Substitutions in a minibinder against Vibrio parahaemolyticus VP0761

The target was UPF0319 protein VP0761 from Vibrio parahaemolyticus serotype O3:K6.

Target sequence: AQLTLQKELVPRVINGEFVYPEWISDNNSIELKDGENQLAVTVGQIVFEDGKRRKFDSQPLLLEFDAEKDAELSLTYKTFRTIEEAKAFELDPKVVLKDKNGKEVDFSMVQLRKGGLQGFRDYEREVADYNNAVNKQATKSSIAQSPAVTKTLKESFNELSREEQQEFMQWAMRNLK

Starting binder: SLNFEKMSEEEIRYLLRYMVEQGIKNGASAEEFAEVFRDYLTEEELEMLKELYREVEEEFFAQ

Modelled complex:
């Protein structure tokens, strides 16, 4: 199966794996597996704020949908011009998934919201963390009663605020020989 | 929860490389990546960071 994305839609993670640039064809298409697929996508477009051009990068949208064998799907959204429209999109994001005949295909969607520096987001980890949280819910295991688990260095870093991540870079640049 | 002062040099280098790799994976240029830290780094430190970024970027895309 194949998915073609509108040019402003950037595939980040497909079925738990980082989407490498060479996996994306010239027409902004990626391979899907037959059956269930999970895709994290962001919107990247230029918007206007007070007459100036500003680069807008959305929170990732995590989609789950079925693809029939040899399906040719397309994912689109309504582009916008202003920062105000971008903010409205973030509050109530809308995307449309269609088959090759233009009929809408059902999907579920969640938005992965995170603070911190957006250019440093580890989308693979965020998707993995989401899937783990859903699995723990489904198994009904009592994670809240477990002793504190030692966090990895990556986990601790990703919990930092935007300012703390900037302060880490400052610390790193001054404390490495 | 992360205490920079208690981190080993190895841990600092690991996180620094991790941050750079995420910027590369997210499609930032060295300049776009460094701009995020303009108010936190000196001009010299920014140039060093951009050089590091480009080195890691070259490695990331090499086979």

Every structure and binding outcome here was computed, and nothing was measured.

The first candidate combined L2→T, L15→R, Q22→R and F37→Y in the binder and ranked far lower than the start. The model could not place it reliably. Binder L15 had rested against target L153, F157 and F168, and binder F37 against target L117, F120, Q166 and M169. Burying a charge or a hydroxyl in such greasy surroundings was probably costly, though neither was tested alone. The start remained the running best.

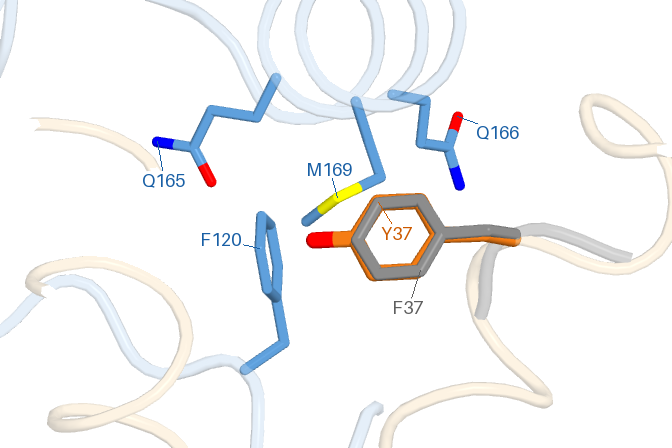
F37→Y near target F120, Q166 and M169, with the old binder laid onto the new pose, the old side chain gray, the new one orange and target residues blue. In every panel, a dashed line is a polar contact in that particular model; a bond that most other predictions lack is treated as absent in the text.

With F4→Y, E9→Q, I12→M and Q22→N, the design became a better predicted binder. Binder Q9 added hydrogen bonds to the target backbone at N175 and K177, and the shorter amide of N22 added one at target F120. Binder Y4 kept target F168 and W171 but lost E167 and a backbone hydrogen bond, while M12 lay against target N175 and L176. The new hydrogen bonds may have helped, but the effects could not be separated. All four substitutions were carried forward.

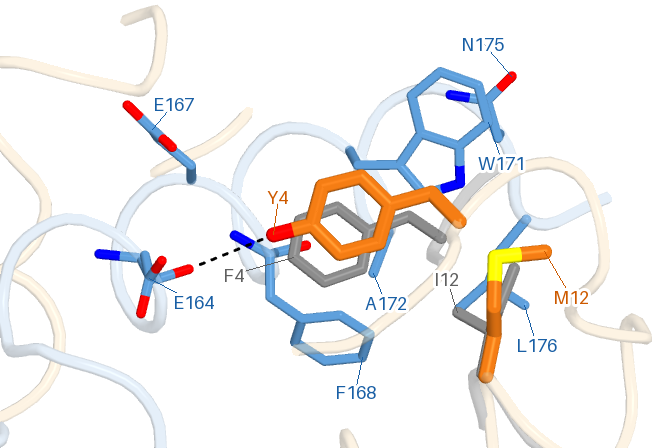
F4→Y and I12→M with target F168, W171, N175 and L176.

Y14→E, L15→M, K25→Y and F33→Y gave a candidate far less likely to bind, by the model, and it was dropped. Its position on the target was uncertain. Possible causes included removing binder K25's salt bridge to target E124 and adding a hydroxyl where binder F33 had met target F120 and M169.

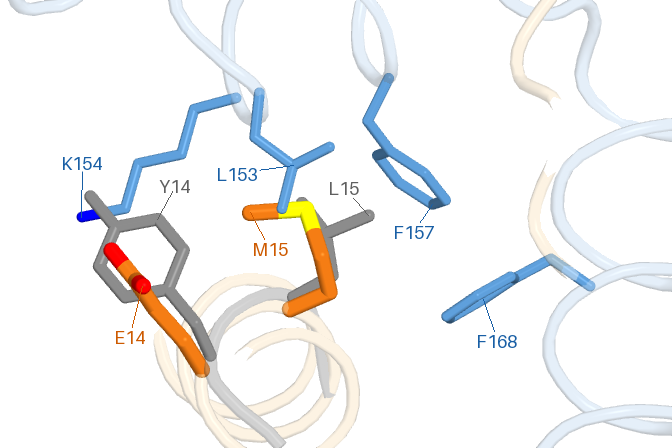
L15→M and Y14→E near target L153, K154, F157 and F168, with the old binder laid onto the new pose.

Next came Y4→F, M19→F, N22→K and L52→I, which ranked far below the running best. Binder K22 formed a salt bridge with target D122 but gave up the backbone hydrogen bond and the packing against F120 and R121. The rigid ring of binder F19 traded target F168 for Q165. These shifts perhaps outweighed the wider contacts of binder F4, while I52 only grazed the target. None was kept.

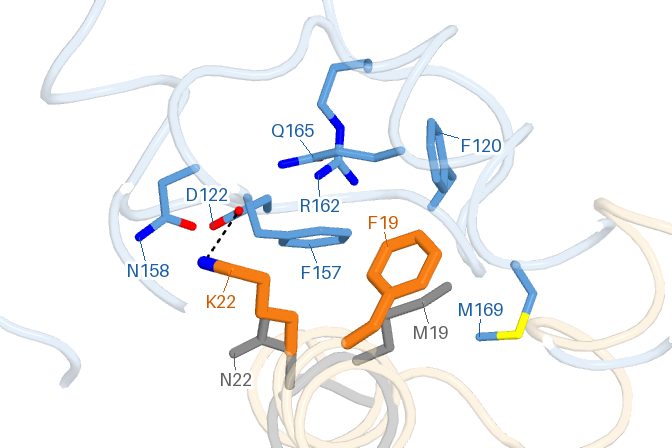
M19→F and N22→K with target F120, D122, F157 and M169.

The candidate carrying Y14→E, L15→V, V36→D and L49→V ranked higher and became the running best. Binder E14 largely let go of target L153 and K154, but V15 reached target F157 as well as L153 and F168, and neighbouring binder L16 gained target F168, A172 and M173. Binder D36 lost target F120 but kept L117 and Q166, and V49 kept its partners. Smaller side chains may have let the helices settle together more closely.

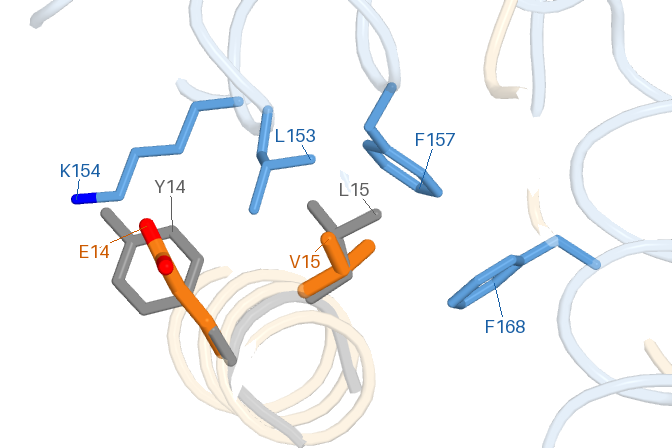
L15→V and Y14→E with target L153, K154, F157 and F168.

L46→Y alone made the design more likely to bind, by the model, and was retained. Neither residue at this position in the binder's third helix touched the target consistently, and binder L41 lost target M169 and M173. The contacts did not explain the gain.

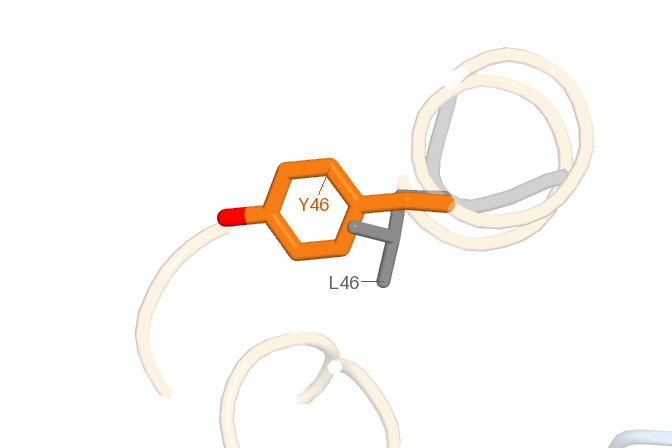
L46→Y, with no target residue near enough to draw.

E5→K, in the binder's N-terminal loop, left the ranking about level and was not adopted. Lysine lay against target W171, which glutamate had only brushed, but binder R13 lost a hydrogen bond and binder K25 its salt bridge. Gains and losses may have cancelled.

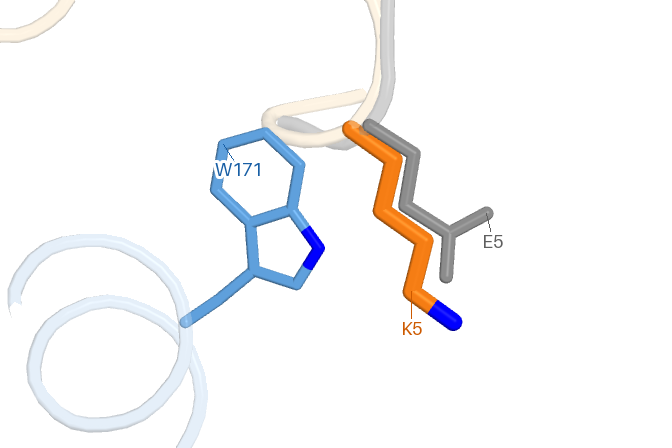
E5→K beside target W171.

R13→L, in the first helix, gave about as good a predicted binder as the running best, which stayed in place. Leucine preserved the packing against target L176 but could not hydrogen-bond to the backbone of K177, suggesting that this bond mattered little.

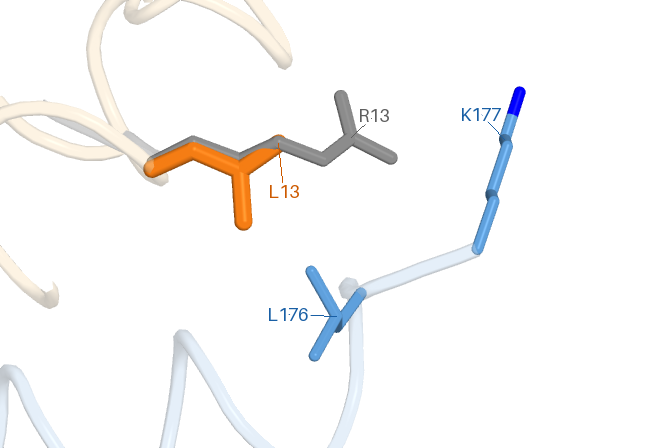
R13→L beside target L176 and K177.

Together, M7→I, L16→Y, Y18→I and L41→F produced a far poorer predicted binder, which had no dependable placement and was discarded. Binder Y18 had hydrogen-bonded to target D122 and N158, something an isoleucine side chain cannot do. Binder L16 had been enclosed by target F168, M169, A172, M173 and L176, where tyrosine was plausibly too large.

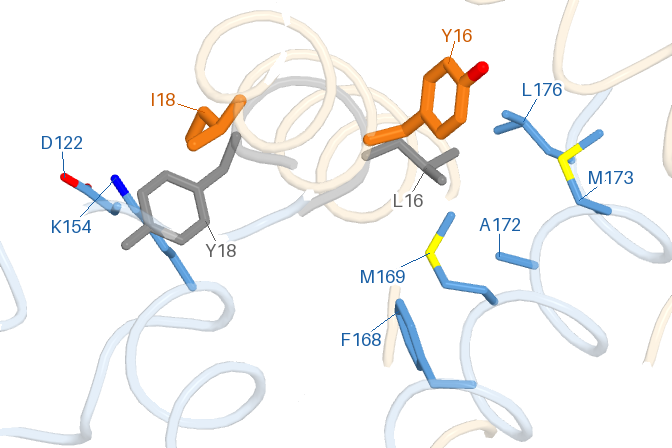
L16→Y and Y18→I with target D122, K154, F168, M169 and M173.

A candidate with E5→Y, V20→M, M48→L and V49→A ranked about the same as the running best and did not replace it. Binder Y5 and M20 scarcely reached the target, L48 kept target M173, and the small A49 nearly lost target M169 and M173. Binder L41 and L52 picked up target M173, possibly compensating.

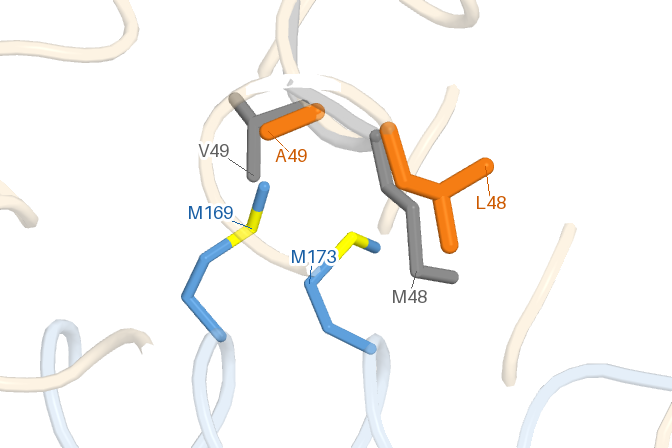
V49→A and M48→L with target M169 and M173.

After M19→W, N22→L, G23→E and L41→F, the design was far less likely to bind, by the model, and the set was dropped. Bulky binder W19 lost target F120, and L22 had no amide to hydrogen-bond to that residue's backbone. Binder E23 also brought a charge near it. Although binder F41 gained target M169, a disturbed fit around target F120 seemed a reasonable explanation.

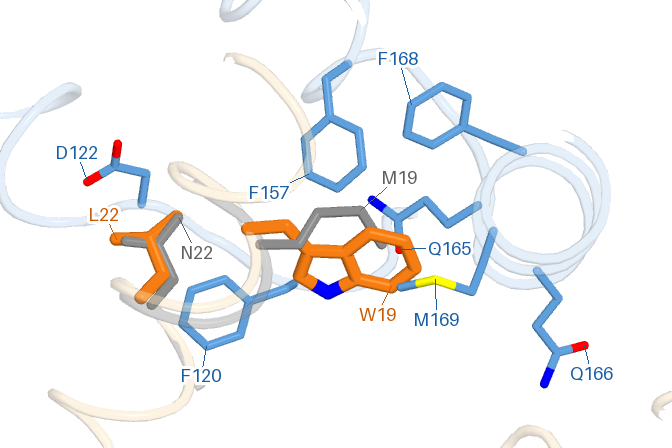
M19→W and N22→L with target F120, D122, F157 and M169.

L2→W, Y4→Q, M12→Q and D36→K ranked far lower and were not kept. Binder W2 lost target S156 and F157, Q4 lost target F168, and Q12 kept target W171 while losing A172, N175 and L176. Binder K36 moved from target L117 to F120. Thinner hydrophobic cover over the target's C-terminal helices was a likely contributor.

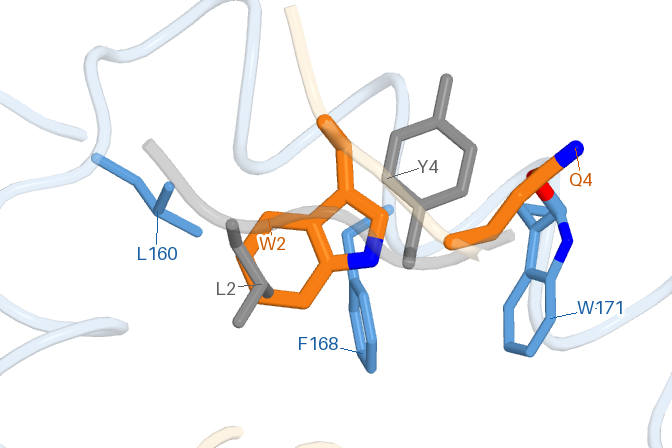
L2→W and Y4→Q near target L160, F168 and W171, with the old binder laid onto the new pose.

The combination of Y4→F, Q9→E, V15→I and V49→L was about equally likely to bind, by the model, so the running best stood. Binder F4, I15 and L49 preserved or extended the existing packing, while E9 exchanged hydrogen bonds to the target backbone for a salt bridge with target K177. These positions appeared to tolerate closely related side chains.

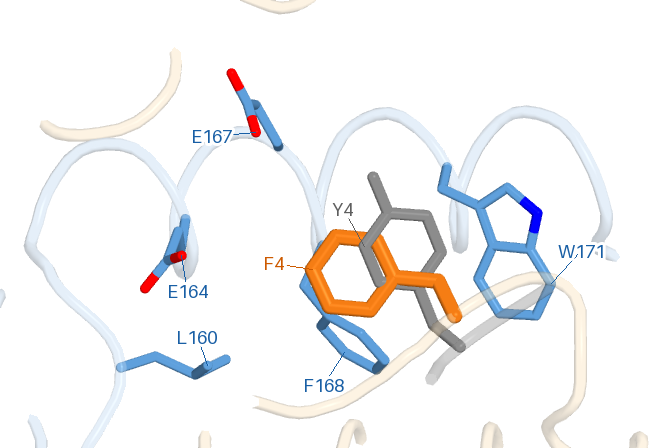
Y4→F with target L160, E167, F168 and W171.

With E5→R, the ranking was essentially unchanged, and glutamate stayed. Arginine rested on target W171 as lysine had. Positive side chains often pair well with tryptophan, but here neither brought a clear predicted benefit.

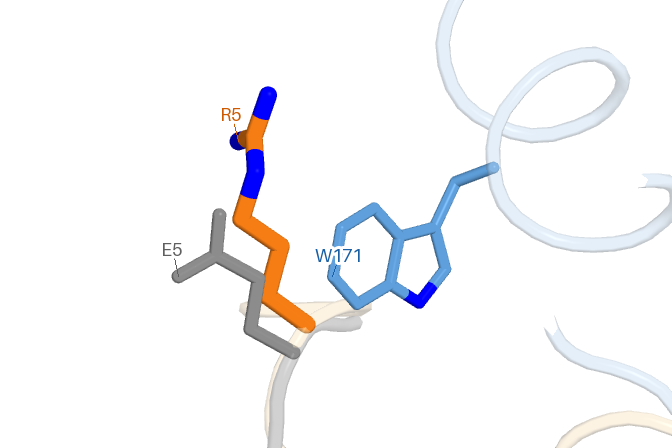
E5→R beside target W171.

L16→Y, N22→H, N26→T and D36→L made a far poorer predicted binder, which the model could not position with confidence, and the set was rejected. Tyrosine may again have crowded the hydrophobic site of binder L16. Replacing binder N22 and N26 also put their hydrogen bonds to the target backbone at G119, F120 and R121 at risk.

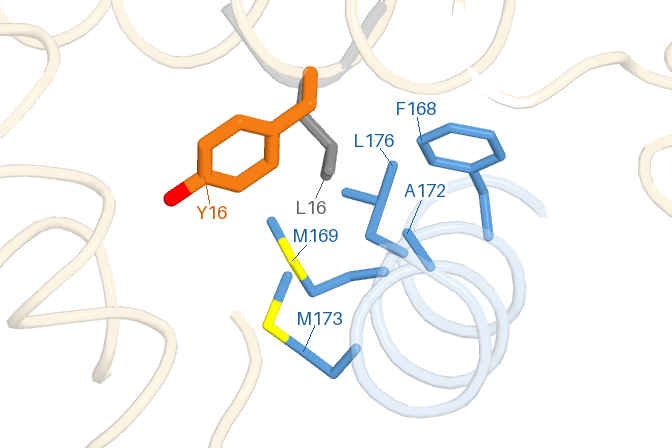
L16→Y with target F168, M169, A172, M173 and L176.

The best design overall carried F4→Y, E9→Q, I12→M, Y14→E, L15→V, Q22→N, V36→D, L46→Y and L49→V. It ranked far higher than the start, and its interface was predicted with confidence.

Final binder: SLNYEKMSQEEMREVLRYMVENGIKNGASAEEFAEDFRDYLTEEEYEMVKELYREVEEEFFAQ

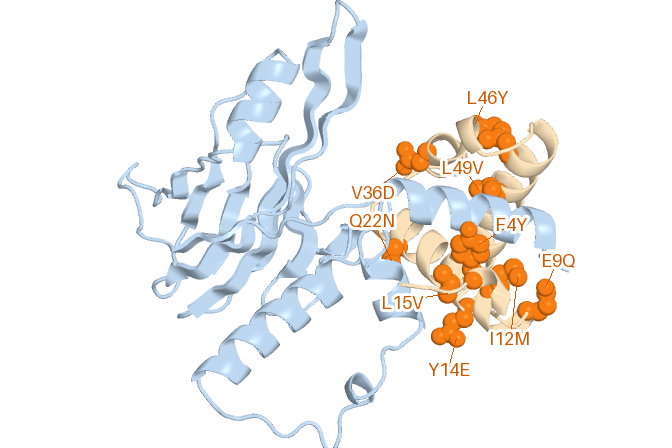
The final complex, with the target pale blue, the binder pale orange and side chains that differ from the start as orange spheres.

Against this target, the predictions favored a hydrophobic face with well-placed polar groups beside it. Aliphatic side chains at binder positions 15, 16, 19 and 49 covered target L153, F157, F168, M169 and M173, while binder F33 and F37 met target F120 and M169. An aromatic at binder position 4 and a nonpolar chain at 12 covered the area around target W171. Among the polar groups, binder Y18 hydrogen-bonded to target D122 and N158, binder N22 and N26 held the target backbone from G119 to R121, and binder K25, E32 and E45 paired with target E124, K55 and R174, respectively.

The predictions disfavored candidates with large aromatics at binder positions 16 or 19, arginine at 15, tyrosine at 33 or 37, glutamine at 4 and 12, or replacements for Y18 or N22. Each of these came with other substitutions, so the individual blame remained an inference. Binder positions 5 and 13 were more forgiving, and simply adding a contact at the edge of the interface did not raise the ranking.